The target is an acetyltransferase.

Target sequence: MYNDLTPELVAAREQAVLLSNQYNASFSRPAAERQAILRRLLGSIGEGVHFEPTFRCEFGRNIHIGNNFYANFDCVMLDGGGIFIGDDVLLAPRVGIYTSNHAIDAAERAAGGCYAKPVRIGNRVWIGAGVHVNQGVTIGDGSVIGSGSVVTSDIPPNVVAAGVPCRVLRPITDADKTGFRP

Starting minibinder sequence: SLDEELAEMPIKDLGKLGTIVDQRIMALQLELEEEEESPDKDEELMEELREEIAALKEISERIAAAIKAR

Backbone model:
Amino acid sequence: MYNDLTPELVAAREQAVLLSNQYNASFSRPAAERQAILRRLLGSIGEGVHFEPTFRCEFGRNIHIGNNFYANFDCVMLDGGGIFIGDDVLLAPRVGIYTSNHAIDAAERAAGGCYAKPVRIGNRVWIGAGVHVNQGVTIGDGSVIGSGSVVTSDIPPNVVAAGVPCRVLRPITDADKTGFRP
Amino acid sequence: SLDEELAEMPIKDLGKLGTIVDQRIMALQLELEEEEESPDKDEELMEELREEIAALKEISERIAAAIKAR
């Protein structure tokens, strides 16, 4: 449990708002300029990291992303507990990733009581539109999360999962291949 | 020590390690569930799986704690 209302955390949130505003406003500017803003906002990124407007995050510095990441419109990351994303990840519109919770006890919550657990997203994951990922969840490599899901527990690699709460529907197999070539 | 190694690991790598450990736990949990449902269940195998899962869960918790300490 940590205090969510310290002056240091309040200032960090304000800085994240300023930097994310700059990033979102830089739409259509050269990729190098936009990447420079992301490197100031986020804890670490690889190459080819892109968020469509309007991206929002609580701190930014606790977000770590690999290579070839694309997030569609209006994604939100509350990264107090750390967000770790691998390579080749796709987020559809309005995906929310939440690593912190307020205390369940009302008095502790009013005093700023907060606890956090990291969210981990593996390589080659596709998260559908309007999905919410709760604290402490790991989504394994290669999995696909159906739109509108609420992910409250770990998802094994290489599955299709969906629902509220999100459950594994089936494995991804060679039967899912279509023969597409770029 | 393990805690000292985790504290020195770059934060990005610590996150990746956590993902690997959690995926291994999930694989072992599936194997245990399948064995528990078998008519010819192997009690020694199930105990070995439970022990490995418990050990990995402890490691996962220490990784999470190391991240939080940063």

The structures and outcomes here are all computed predictions, with no binding measurements behind them.

What does I11V do to the starting design? The binder's I11, in helix 2, rests against the target's strand residues H64 and F84. The new design is superior by the score and becomes the incumbent. Valine keeps both contacts, and the binder's Q23 gains a hydrogen bond to target D141. The shorter branched side chain may let the helix settle more comfortably.

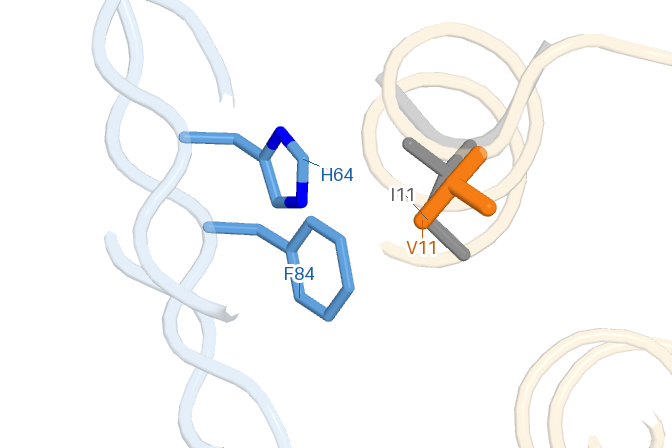
I11V beside target H64 and F84, with the old side chain gray, the new one orange and target residues blue. Dashes in these pictures mark polar contacts in a single prediction; the discussion ignores those that don't recur across predictions.

How does V11I+L14F fare? It restores isoleucine against target H64 and F84 and enlarges binder L14, which only grazes target R120. By the score it is far inferior, and no reliable binding pose emerges. Since the starting design accommodates isoleucine, the phenylalanine is the likely cause, perhaps through crowding.

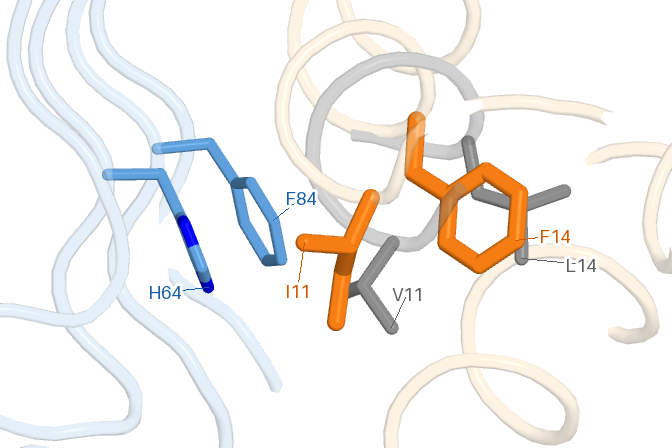
V11I+L14F with target H64 and F84.

What happens with D22N? In helix 2, the binder's D22 forms a salt bridge with target R120 and lies against T138, hydrogen-bonding to it. The design is far inferior to the incumbent, and its placement becomes uncertain. Asparagine is nearly the same size but neutral, which suggests that the negative charge matters.

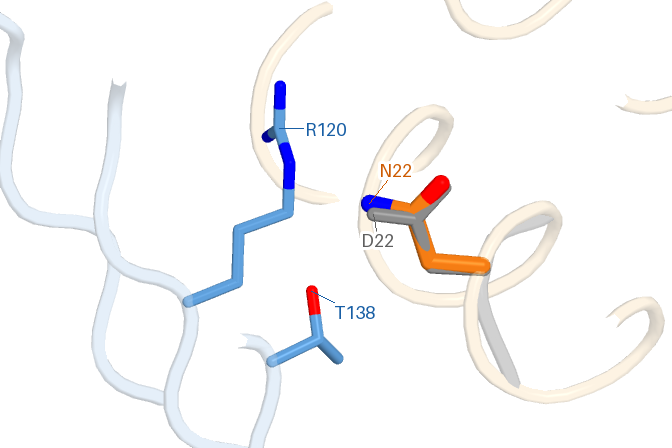
D22N laid onto the incumbent's pose, with target R120 and T138.

What comes of G18W, which puts a large ring where a helix 2 glycine just brushes target R120? The result is inferior by the score. The tryptophan meets target F84, P118 and R120, while binder K12 reaches target I45 and G46 and binder K16 pairs with target D87. However, binder V11 loses target F84, so the added contacts may come at the expense of a better fit.

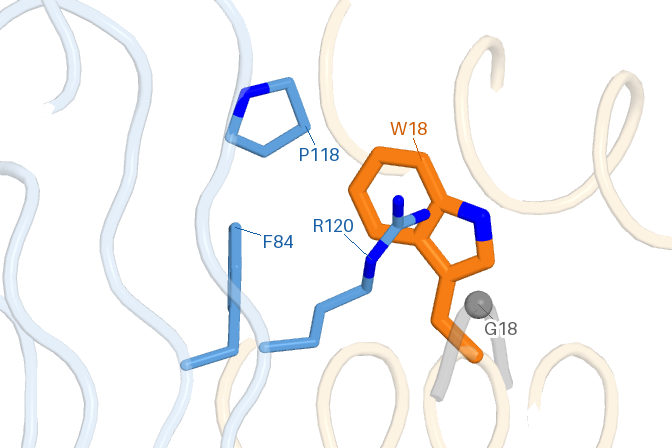
G18W with target F84, P118 and R120.

And G15W, a turn earlier in the helix? The binder's G15 hydrogen-bonds through its backbone to target R120. This design scores as far inferior, with no dependable pose. Glycine probably lets the helix approach the target closely, leaving no room for a ring.

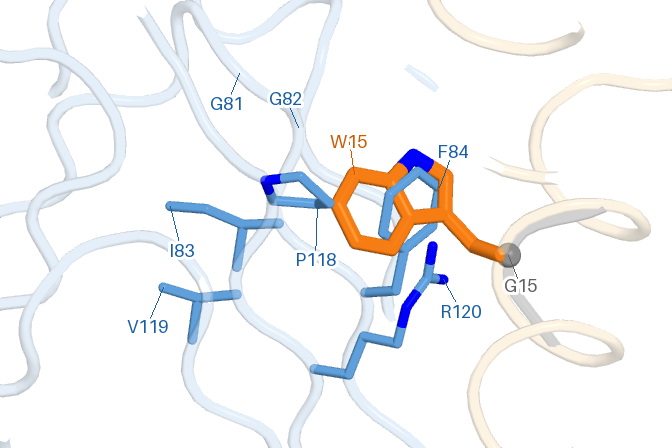
G15W laid onto the incumbent's pose, with target residues including F84, P118 and R120.

How does V11H compare, with histidine replacing the valine that touches target H64 and F84? It is far inferior by the score, and the binder finds no convincing placement. A flat, polar ring may be a poor match for a spot that suits a compact hydrocarbon.

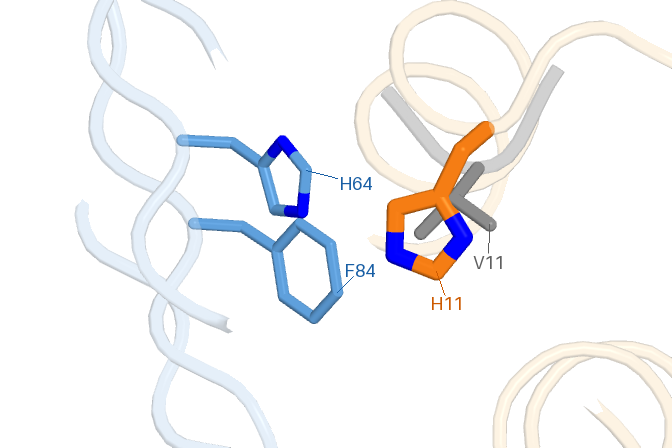
V11H laid onto the incumbent's pose, with target H64 and F84.

What about D22L, which exchanges the aspartate bonded to target R120 and T138 for leucine? The design is far inferior, and no trustworthy complex is predicted. Leucine's side chain can make neither the salt bridge nor the hydrogen bond. Like asparagine, it points to a need for charge here.

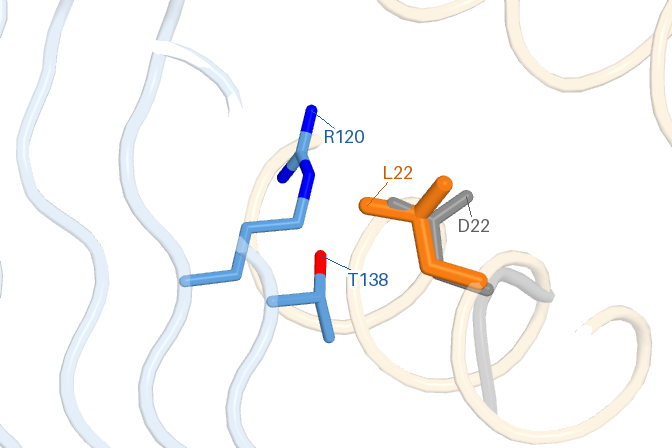
D22L laid onto the incumbent's pose, with target R120 and T138.

Where does I20K+K68Q land? Neither binder residue, I20 in helix 2 or K68 in helix 3, touches the target consistently. The pair is superior by the score, and both replacements join I11V in the incumbent. Q68 hydrogen-bonds to the backbone of target loop residue G81, while K20 makes no lasting contact.

Elsewhere, binder A64 meets target P118, and binder D22 comes near the similarly charged target D154. Binder Q23 gives up its added bond to target D141, and binder M26 loses a contact with target T138. The G81 bond may help, as may replacing an apparently exposed hydrophobic residue, but neither replacement is tested alone.

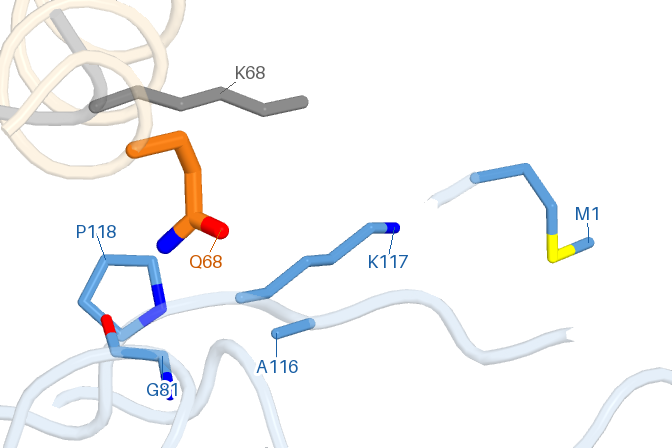
K68Q with target residues including G81, A116 and P118.

What follows from D22W+I67Q? Binder D22 engages target R120 and T138, while binder I67, in helix 3, leans on target F84 and P118. The score rates the design far inferior, and its pose is unresolved. Losing the aspartate could be enough, given the other replacements there, so the effect of glutamine remains unknown.

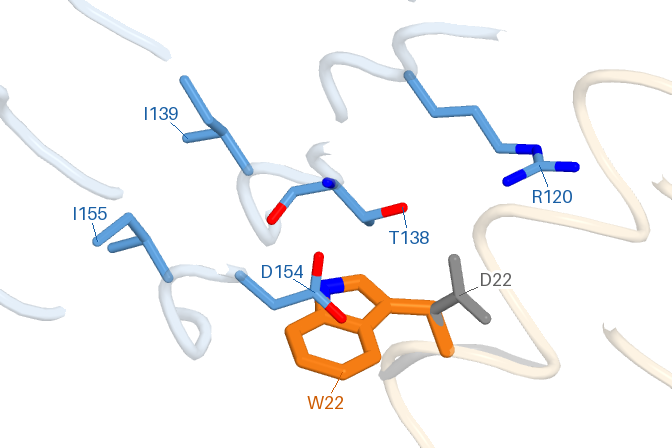
D22W laid onto the incumbent's pose, with target residues including R120, T138 and D154.

How does V11L+M26Q turn out? Binder V11 sits against target H64 and F84, and binder M26, further along helix 2, covers the target loop residues D154, I155 and P156. This design is far inferior and lacks a reliable pose. Leucine's different branching or glutamine's polarity could each disturb the packing, and their effects cannot be separated.

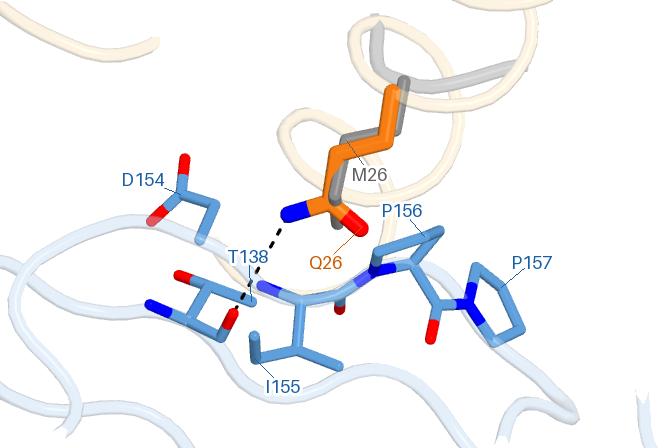
M26Q with target residues including D154, I155 and P156.

What is the effect of K12L, at a helix 2 lysine that lies along target H64? By the score, it is far inferior. Leucine only skims target S44 and I65, and binder Q68 loses its bond to target G81. Lysine's long, flexible chain may reach H64 in a way that leucine cannot, helping to seat the whole binder.

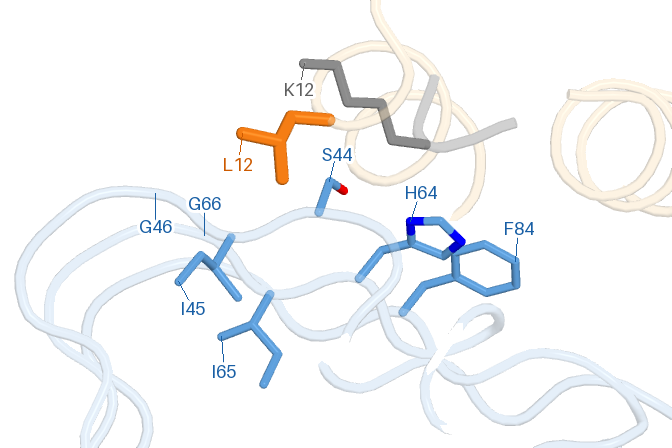
K12L with target residues including S44, H64 and I65.

What does K12R+Q23R bring? Binder K12 touches target H64, while binder Q23 nestles against the target loop at G140 and D141, bonding to the latter's backbone. The design is far inferior to the incumbent, with no clear docking arrangement. Arginine's bulky tip might fit poorly at either site, so neither replacement can be singled out.

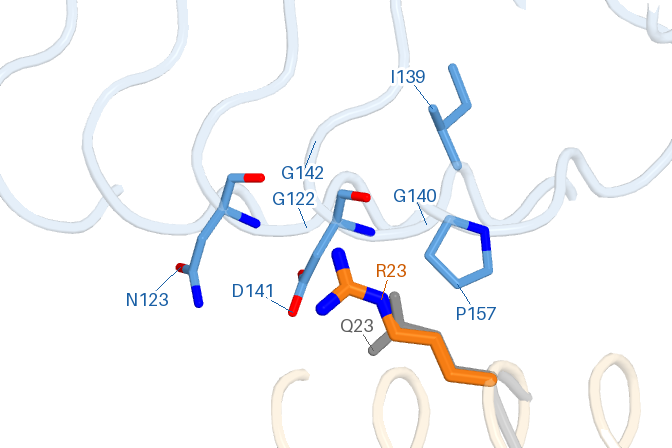
Q23R laid onto the incumbent's pose, with target residues including G140 and D141.

How does the score respond to R50E, a charge reversal in helix 3 at a position with no stable target contact? The design is about level with the incumbent, which stays. Glutamate also remains clear of the target, probably explaining the indifference.

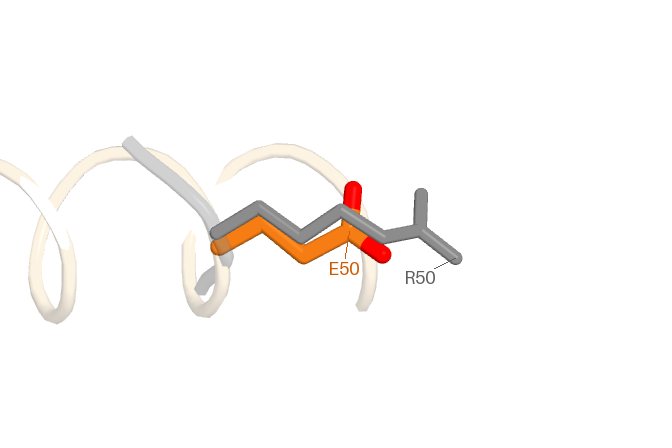
R50E, with no target residue near enough to be drawn.

What happens when A64D puts an acid on helix 3, where alanine touches target P118? The design is superior by the score and takes over as incumbent. Aspartate keeps that contact and adds a salt bridge to target R120. The gain likely comes from giving this arginine another acidic partner alongside binder D22.

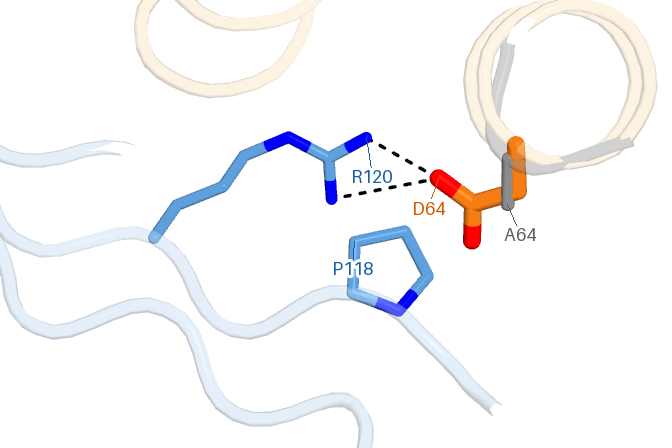
A64D with target P118 and R120.

How does V11N do, placing a small amide where valine meets target H64 and F84? It is inferior by the score. Asparagine retains H64 but loses F84, consistent with that aromatic ring preferring a nonpolar neighbor.

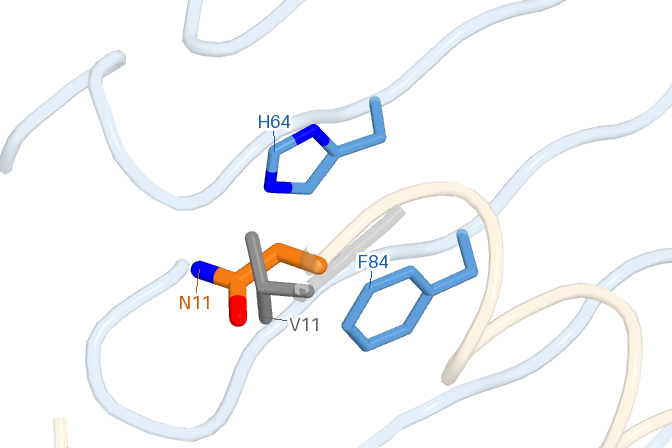
V11N with target H64 and F84.

And V11R+D64E? Binder V11 contacts target H64 and F84, while binder D64 touches target P118 and pairs with R120. The combination scores as inferior. Arginine trades valine's packing for a hydrogen bond to target N62. Glutamate stays against P118 without the salt bridge, and binder I67 slips off P118. Either replacement could account for the decline.

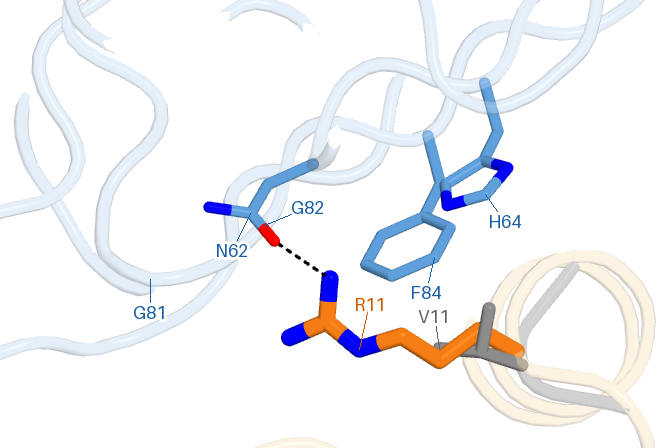
V11R with target residues including N62, H64 and F84.

The best design overall carries I11V+I20K+A64D+K68Q. It is far superior to the starting design by the score, and its interface is predicted with confidence.

Final sequence: SLDEELAEMPVKDLGKLGTKVDQRIMALQLELEEEEESPDKDEELMEELREEIAALKEISERIDAAIQAR

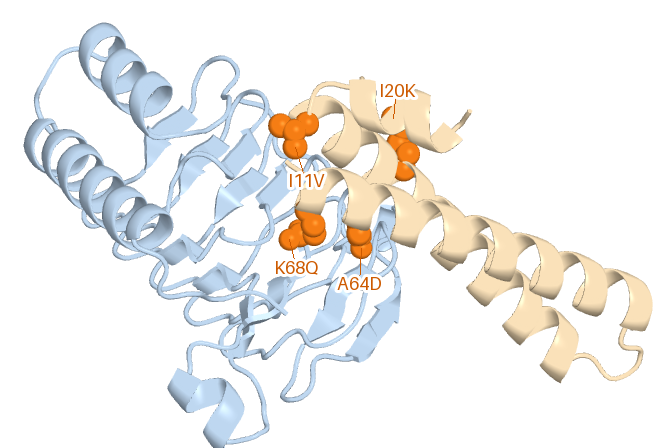
The final complex, with the target pale blue, the binder pale orange and the side chains that differ from the start as orange spheres.

Against this target, the predictions favor acidic partners for R120 with closely fitted packing around them. Aspartates at binder positions 22 and 64 both form salt bridges with that arginine, and D22 also bonds to target T138. Position 11 does best with compact, nonpolar valine against target H64 and F84, and position 12 with lysine alongside H64.

The favored design also keeps hydrophobic M26 on the target's D154 to P156 loop and I67 on target F84 and P118. Its glutamines at 23 and 68 bond to the target backbone at D141 and G81, respectively. These positions change only in paired replacements, so their individual preferences are less certain.

The predictions argue against removing the charge at binder position 22, putting tryptophan in place of G15 or G18, using leucine at 12, or introducing polar side chains at 11. Extra contacts do not ensure stronger predicted binding, especially when they disturb packing that already fits.